Target, a PadR family transcriptional regulator from Erysipelothrix: MTETMIYVLMALQHRDMFGKEIVDWVAEKTNRRVVLGPGTLYTILAKFESDGYIYETNREGRARTYTMTTRGTSALHNAIDNYKQIILDAQEVLKEN

Starting design, a 63-residue minibinder: MTKEEAEDLFDEAQDLFMEYFAKNPGPESPEADDQMLELFVKFMKENYGIDAEEAKKIFKAVL

Predicted complex (target, then binder):
């Protein structure tokens, strides 16, 4: 799971959102370090829907609002744990003489 | 056109986007953005006769 994919799940963990809200939330959260293009966003959303991490709901005036599933929340935790391990390993290597 | 009309047109295209990217899972890249815009521009021209420049403006205004 890429950094960009994790930030999309983080946005949906925070609340249900439609696509533009996700883009705006991620950009704000990362101080514009991560700016999602619309094609990138829909590539990620299609994959997450296929994997059962999110599903779409209809909200007032919008055809597609996305909601995180329990499976999606678990995937976010697992991804964070994997990145945490990578960071710990890299820090050990970087401390070597 | 009104903001509501632009949003409705974009919503009609969303099924096209999700269907395309479900069949064509590409890397997270600028190529996906270009493909999505191309799909939207084509959709707008074929269904509404709207030219590329106006379709691009609608695309940016909704996203």
């Amino acid at each position: 799971m890429t950094e960009t994919m994790i930030y999309v799940l983080m946005a949906l963990q925070h609340r249900d959102m439609f696509g533009k809200e996700i883009v705006d939330w991620v950009a704000e959260k990362t101080n514009r370090r991560v700016v999602l293009g619309p094609g990138t966003l829909y590539t990620i959303l299609a994959k997450f829907e296929s994997d059962g991490y999110i599903y779409e709901t209809n909200r007032e005036g919008r055809a597609r609002t996305y909601t995180m599933t329990t499976r999606g929340t678990s995937a976010l935790h697992n991804a964070i744990d994997n990145y945490k391990q990578i960071i710990l390993d890299a820090q050990e290597v970087l401390k070597e003489n | 056109m009104t903001k509501e009309e632009a949003e409705d047109l974009f919503d009609e295209a969303q099924d096209l986007f999700m269907e395309y990217f479900a069949k064509n899972p590409g890397p997270e890249s600028p190529e996906a953005d270009d493909q999505m815009l191309e799909l939207f521009v084509k959709f707008m021209k074929e269904n509404y006769g709207i030219d590329a420049e106006e379709a691009k403006k609608i695309f940016k205004a909704v996203l």

The site centres on the target helix that carries Pro38, Gly39, Thr40 and Tyr42, with target Arg64 on a neighbouring loop. From the binder's first helix, Gln14, Phe17, Met18 and Phe21 gather around target Tyr42. The second helix lies against target Pro38 and Gly39, and the binder's C-terminal end also reaches that proline. Nothing is measured in a lab: both the structures and the effects of changes are computed predictions.

## Variant 1: position 33

The model output for p.Asp33Ser is impaired binding to the target. In the starting design, binder Asp33 rests against target Gly37 and Pro38 and hydrogen bonds to the backbone of Gly39 and Thr40. A carboxylate suits the exposed amides at the start of a helix, and the shorter, neutral serine is probably a poor substitute. The variant cannot be placed reliably, and the starting design remains the running best.

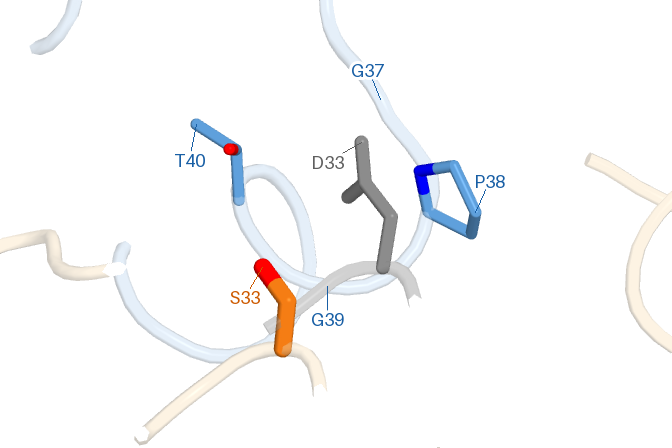
Close-up of p.Asp33Ser, with the old side chain in gray, the new one in orange, and target Gly37, Pro38, Gly39 and Thr40 in blue. The close-ups each come from a single predicted structure, whose polar contacts are dashed; only those that persist from model to model count as bonds in the text.

## Variant 2: positions 7, 10, 33 and 62

Swapping in p.Glu7Gln, p.Phe10Asn, p.Asp33Phe and p.Val62Gln is expected to make a weaker binder. Binder Glu7, Phe10 and Val62 only graze the target beforehand, so suspicion falls on position 33, where phenylalanine cannot accept the backbone hydrogen bonds. With four changes and no dependable pose, the cause stays unassigned, and none is kept.

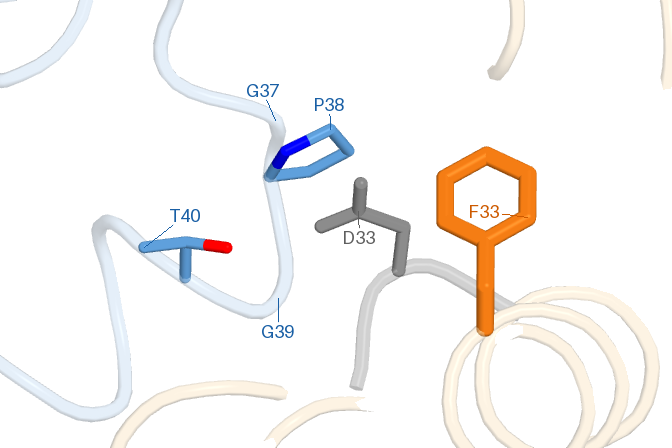
The p.Asp33Phe change beside target Gly37, Pro38, Gly39 and Thr40.

## Variant 3: positions 11 and 59

The pair p.Asp11Phe and p.Phe59Leu appears roughly inconsequential for predicted binding. Binder Asp11 only brushes the target loop, whereas Phe11 lies against target Phe18, Arg62 and Ala63. Other contacts form too, including a salt bridge from binder Glu12 to target Arg62, but the smaller Leu59 lets go of target Pro38. Gains and losses may cancel, and the running best stays.

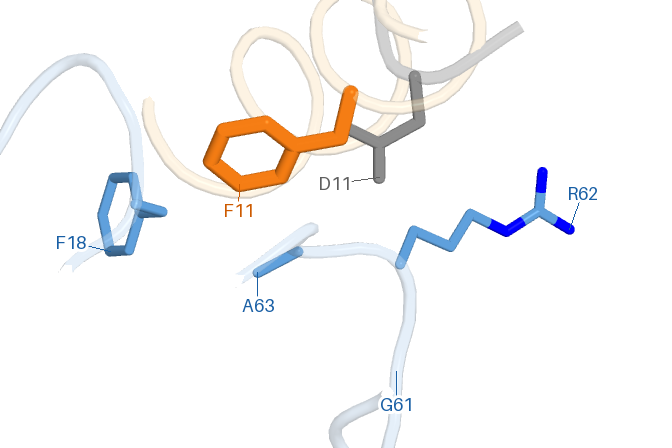
The p.Asp11Phe change with target Phe18, Gly61, Arg62 and Ala63.

## Variant 4: position 18

In our computational screen, p.Met18Gln is predicted to weaken binding. Binder Met18 nestles among target Tyr42, Leu45, Ala46 and Glu49, a largely nonpolar patch. Glutamine has similar reach, but its amide is probably costly to bury there. No trustworthy pose emerges to check this, and Met18 stays.

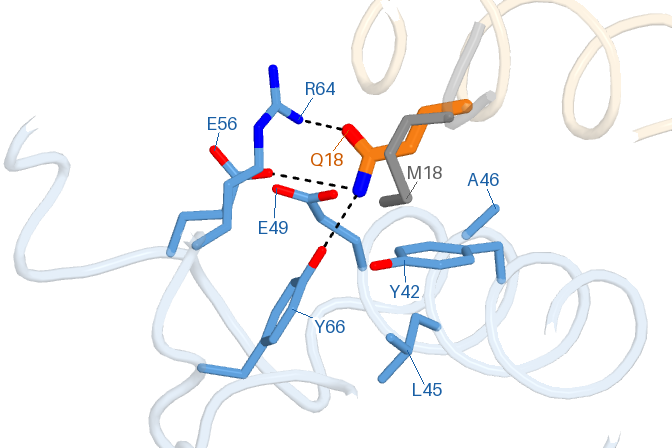
The p.Met18Gln change among target residues including Tyr42, Leu45, Ala46 and Glu49.

## Variant 5: positions 8 and 11

For p.Asp8Glu with p.Asp11Asn, the model output is improved binding. Binder position 8 makes no lasting target contact in either form. Asn11 turns a marginal contact into hydrogen bonds, one to the backbone of target Arg62 and one from its own backbone to target Arg64. An amide can donate hydrogen bonds as well as accept them, which may suit this loop, although neither change is tested alone. Both enter the running best.

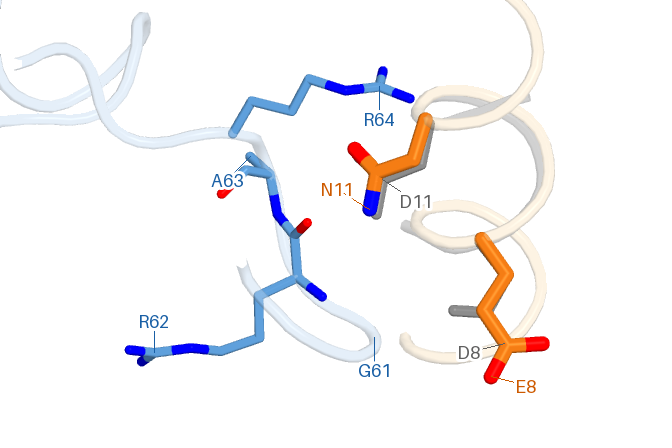
The p.Asp11Asn and p.Asp8Glu changes, with target Gly61, Arg62, Ala63 and Arg64.

## Variant 6: positions 21 and 59

Introducing p.Phe21Met and p.Phe59Leu is predicted to leave the binder weaker. In the running best, binder Phe21 covers target Tyr42 and Thr43, and binder Phe59 meets target Pro38. Removing both rings plausibly costs packing surface, but the variant's placement is too uncertain to show what is lost. The pair is dropped.

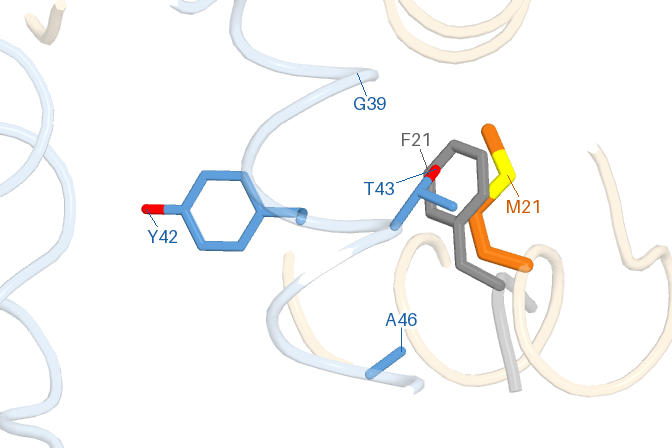
The p.Phe21Met change near target Gly39, Tyr42, Thr43 and Ala46.

## Variant 7: position 63

In the model, p.Leu63Trp appears beneficial to binding. The binder's terminal leucine reaches only target Pro38, while tryptophan spans target Lys20, Val23 and Pro38. The broad indole probably covers nonpolar surface that leucine leaves open. Elsewhere, binder Met18 picks up target Tyr66, and binder Asp33 loses its packing against target Pro38. Trp63 is carried forward.

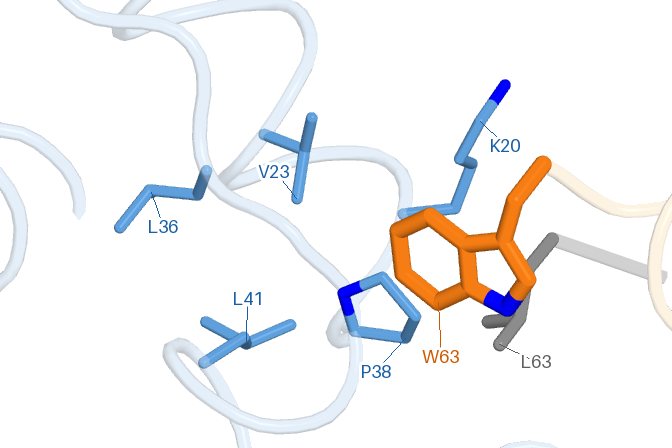
The p.Leu63Trp change with target Lys20, Val23, Leu36, Pro38 and Leu41.

## Variant 8: position 62

The screen predicts that p.Val62Ala strengthens binding. Binder Val62 hardly reaches target Lys20, and alanine has no persistent contact at all. However, the backbone of neighbouring Trp63 now hydrogen bonds to target Lys20. A smaller, helix-friendly residue may let the end of the binder settle more favorably. Ala62 joins the running best.

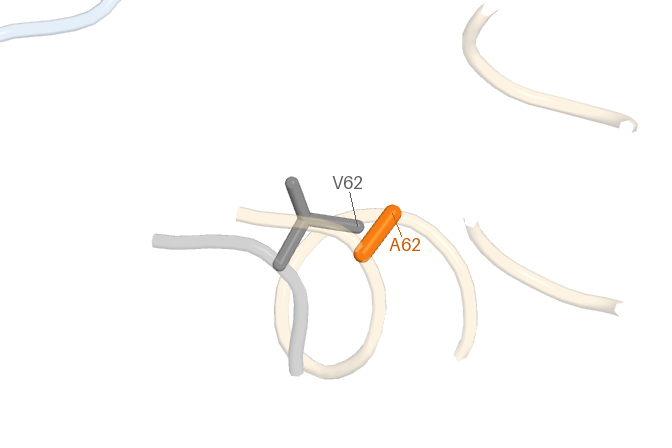
The p.Val62Ala change, with no target residue near enough to draw.

## Variant 9: position 21

The model output for p.Phe21Met alone is severely impaired binding. Binder Phe21 lies across target Gly39, Tyr42 and Thr43, and methionine retains only Thr43. Nearby contacts rearrange: binder Gln14 gains a hydrogen bond to target Tyr66 but loses those to Tyr42 and the Arg64 backbone. The flat, rigid ring may help seat the whole first helix, and it stays.

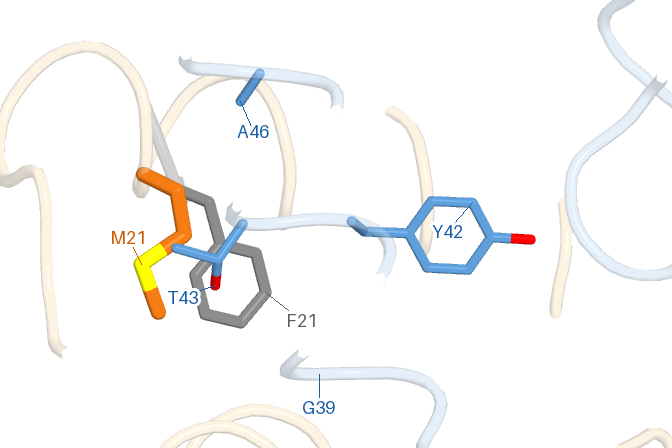
The p.Phe21Met change alongside target Gly39, Tyr42, Thr43 and Ala46.

## Variant 10: positions 32 and 36

Swapping in p.Ala32Thr and p.Met36His is expected to give a far weaker binder. Both positions keep their target partners, Gly39 for position 32 and Pro38, Gly39 and Tyr42 for position 36. Binder Glu28 trades packing against target Ile44 for a hydrogen bond to target Thr4. These contacts do not explain so large a drop, though polar, less adaptable side chains may fit badly where the helices approach closely. Neither change is kept.

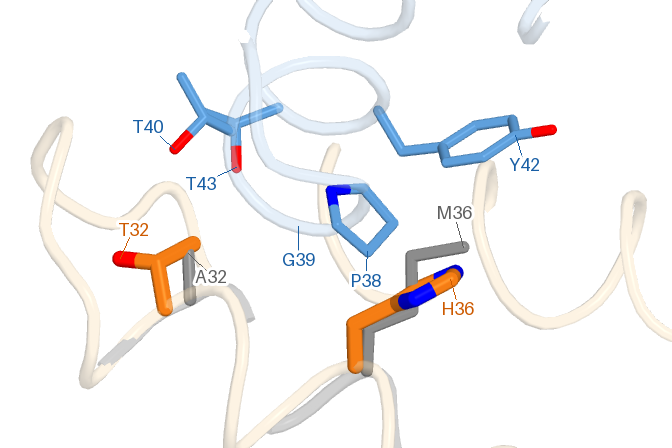
The p.Met36His and p.Ala32Thr changes with target Pro38, Gly39, Thr40, Tyr42 and Thr43.

## Variant 11: positions 14, 16, 36 and 59

Together, p.Gln14Glu, p.Leu16Val, p.Met36Ala and p.Phe59Leu appear beneficial to modelled binding. Binder Glu14 keeps the hydrogen bonds to target Tyr42 and the Arg64 backbone and adds one to target Tyr66, consistent with a carboxylate accepting from both tyrosine hydroxyls. Position 16 stays off the interface. Binder Ala36 gives up target Gly39 and Tyr42 but still touches Pro38, as does binder Leu59.

Binder Phe10 also gains target Pro38, and binder Asp33 adds a hydrogen bond to target Thr40, while binder Lys3 comes near the like-charged target Lys20. No single change can take the credit, and all four enter the running best.

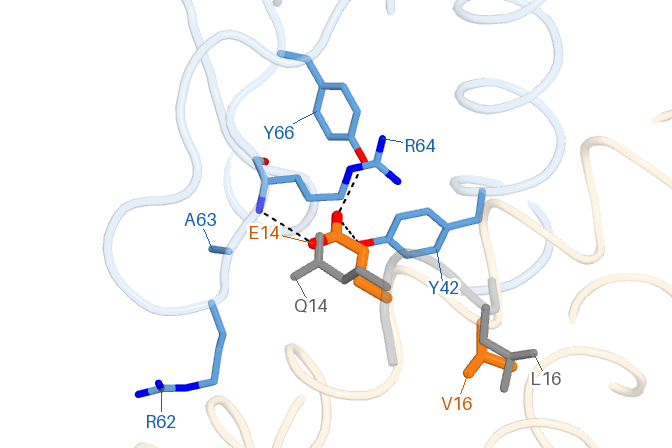
The p.Gln14Glu and p.Leu16Val changes with target Tyr42, Arg62, Ala63, Arg64 and Tyr66.

## Variant 12: positions 10, 14, 28 and 32

In our screen, p.Phe10Gly, p.Glu14Leu, p.Glu28Tyr and p.Ala32Pro are jointly predicted to weaken binding greatly. The set removes the ring that touches target Pro38 and Tyr42, the carboxylate that bonds to target Tyr42 and Tyr66, and the one that bonds to target Thr2. It also puts glycine and proline into binder helices, which they tend to destabilize. Any of these could contribute, and the model settles on no convincing pose. The set is discarded.

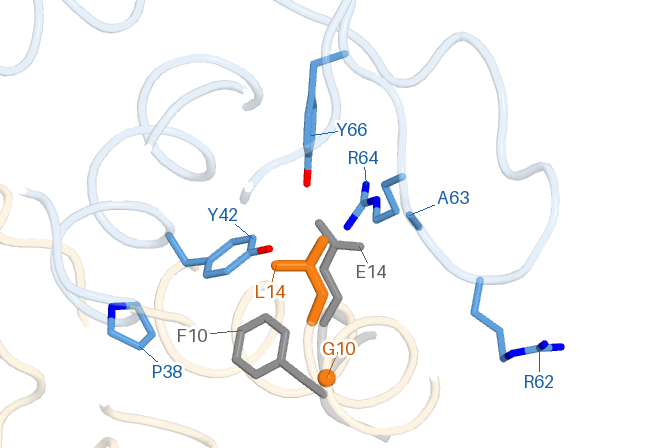
The p.Glu14Leu and p.Phe10Gly changes, laid onto the earlier design's pose, with target residues including Pro38, Tyr42, Arg64 and Tyr66.

## Variant 13: position 29

For p.Ser29Asp, the model returns impaired binding. Binder Ser29 sits in a loop and just skims target Thr40, while aspartate holds no contact. Neighbouring Glu28 loses its hydrogen bond to target Thr2 and its packing against target Thr40 and Ile44, although binder Trp63 gains target Tyr42. Another negative charge may distort this already acidic loop. Ser29 stays.

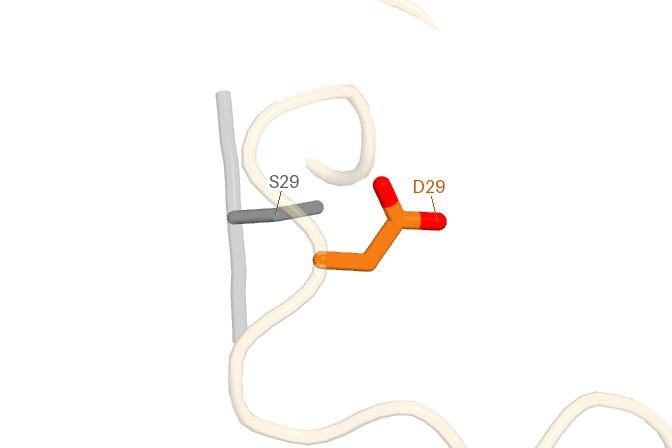
The p.Ser29Asp change, with no target residue within drawing distance.

## Variant 14: position 7

Swapping in p.Glu7Leu is predicted to make a stronger binder. Binder Glu7 has no stable partner on the target, whereas leucine leans against target Phe18 and Lys20. An aromatic ring and the hydrocarbon stem of a lysine both suit a nonpolar neighbour, so the change probably extends the buried surface. Leu7 is carried forward.

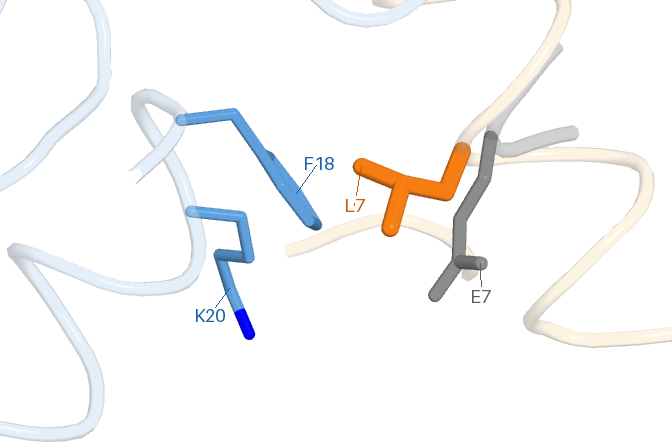
The p.Glu7Leu change beside target Phe18 and Lys20.

## Variant 15: positions 17, 21, 28 and 36

The set p.Phe17Asn, p.Phe21Arg, p.Glu28Arg and p.Ala36Ile appears highly detrimental to computed binding. Two binder rings that flank target Tyr42 give way to polar groups, the charge beside target Thr2 and Thr40 is reversed, and a branched side chain replaces the alanine at target Pro38. Variant 9 makes the loss of Phe21 a likely contributor, but the changes are not separated and the pose is unreliable. The running best is unchanged.

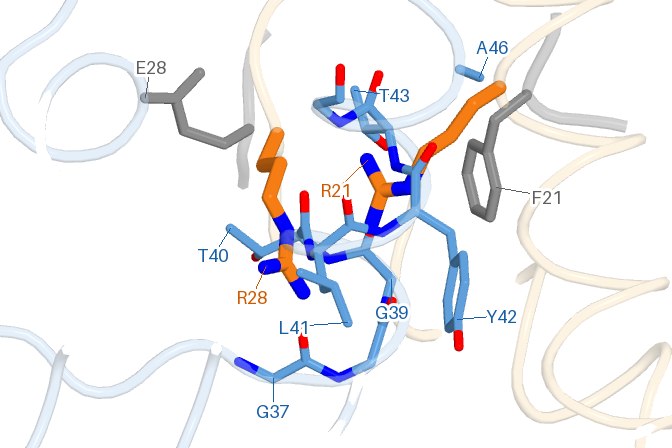
The p.Glu28Arg and p.Phe21Arg changes, laid onto the earlier design's pose, with target Gly37 through Ile44 and Ala46.

## Variant 16: positions 11 and 29

The screen predicts that p.Asn11Phe with p.Ser29Asp weakens binding sharply. Binder Phe11 keeps the asparagine's contact with target Ala63 and adds target Phe18, but binder Leu7 loses that same ring, suggesting competition for one surface. Binder Glu12 also loses its salt bridge to target Arg62. As in variant 13, Asp29 leaves target Thr40 and binder Glu28 loses its bond to target Thr2. The share due to each change is uncertain, and neither is kept.

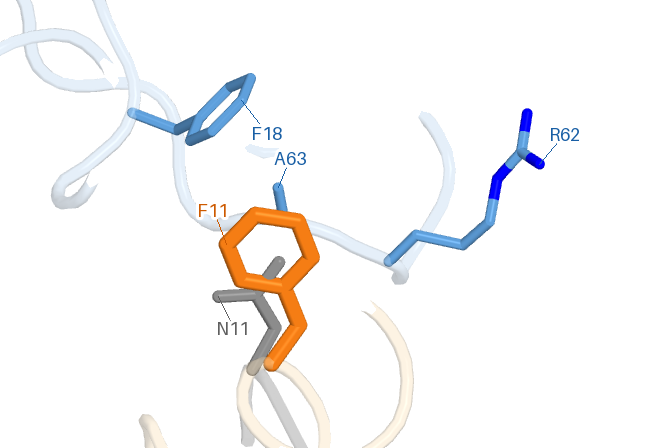
The p.Asn11Phe change with target Phe18, Arg62 and Ala63.

## The overall best

The best design is variant 14: MTKEEALELFNEAEDVFMEYFAKNPGPESPEADDQALELFVKFMKENYGIDAEEAKKILKAAW

It carries p.Glu7Leu, p.Asp8Glu, p.Asp11Asn, p.Gln14Glu, p.Leu16Val, p.Met36Ala, p.Phe59Leu, p.Val62Ala and p.Leu63Trp. Its predicted binding is far better than that of the starting design, and its interface is modelled with confidence.

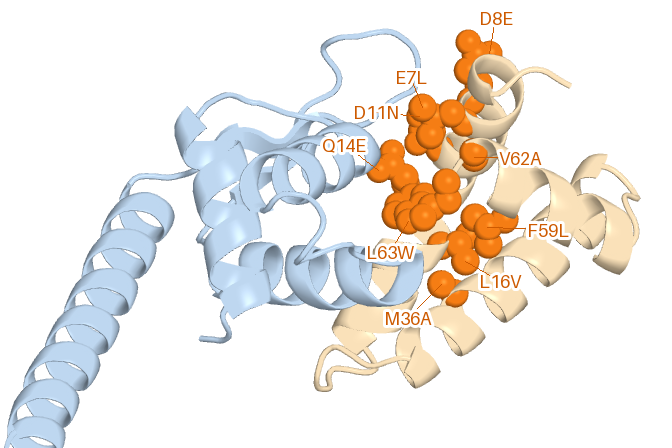
The whole final complex, with the target in pale blue, the binder in pale orange, and side chains that differ from the start as orange spheres.

## What this target wants

The predictions favor a nonpolar core around target Tyr42 and Pro38, built from binder Phe10, Phe17, Met18 and Phe21. Single changes support the aromatic ring at 21 and the nonpolar chain at 18. They also favor extending this surface, with leucine at 7 against target Phe18 and Lys20, and with tryptophan at 63 among target Lys20, Val23, Pro38 and Leu41, preceded by a small residue at 62.

Polar groups are favored where they have specific partners. Binder Asp33 meets the backbone of target Gly39 and Thr40, binder Glu28 bonds to target Thr2, and binder Glu12 and Asp15 pair with target Arg62 and Arg64. Glutamate at 14, bridging target Tyr42 and Tyr66, is favored only as part of a group of changes, as are asparagine at 11 and alanine at 36.

The predictions argue against removing the ring at 21, putting an amide at 18, shortening the aspartate at 33 to serine, or adding an acid at 29. They also disfavor threonine at 32 combined with histidine at 36, and sets of changes that strip several established contacts at once.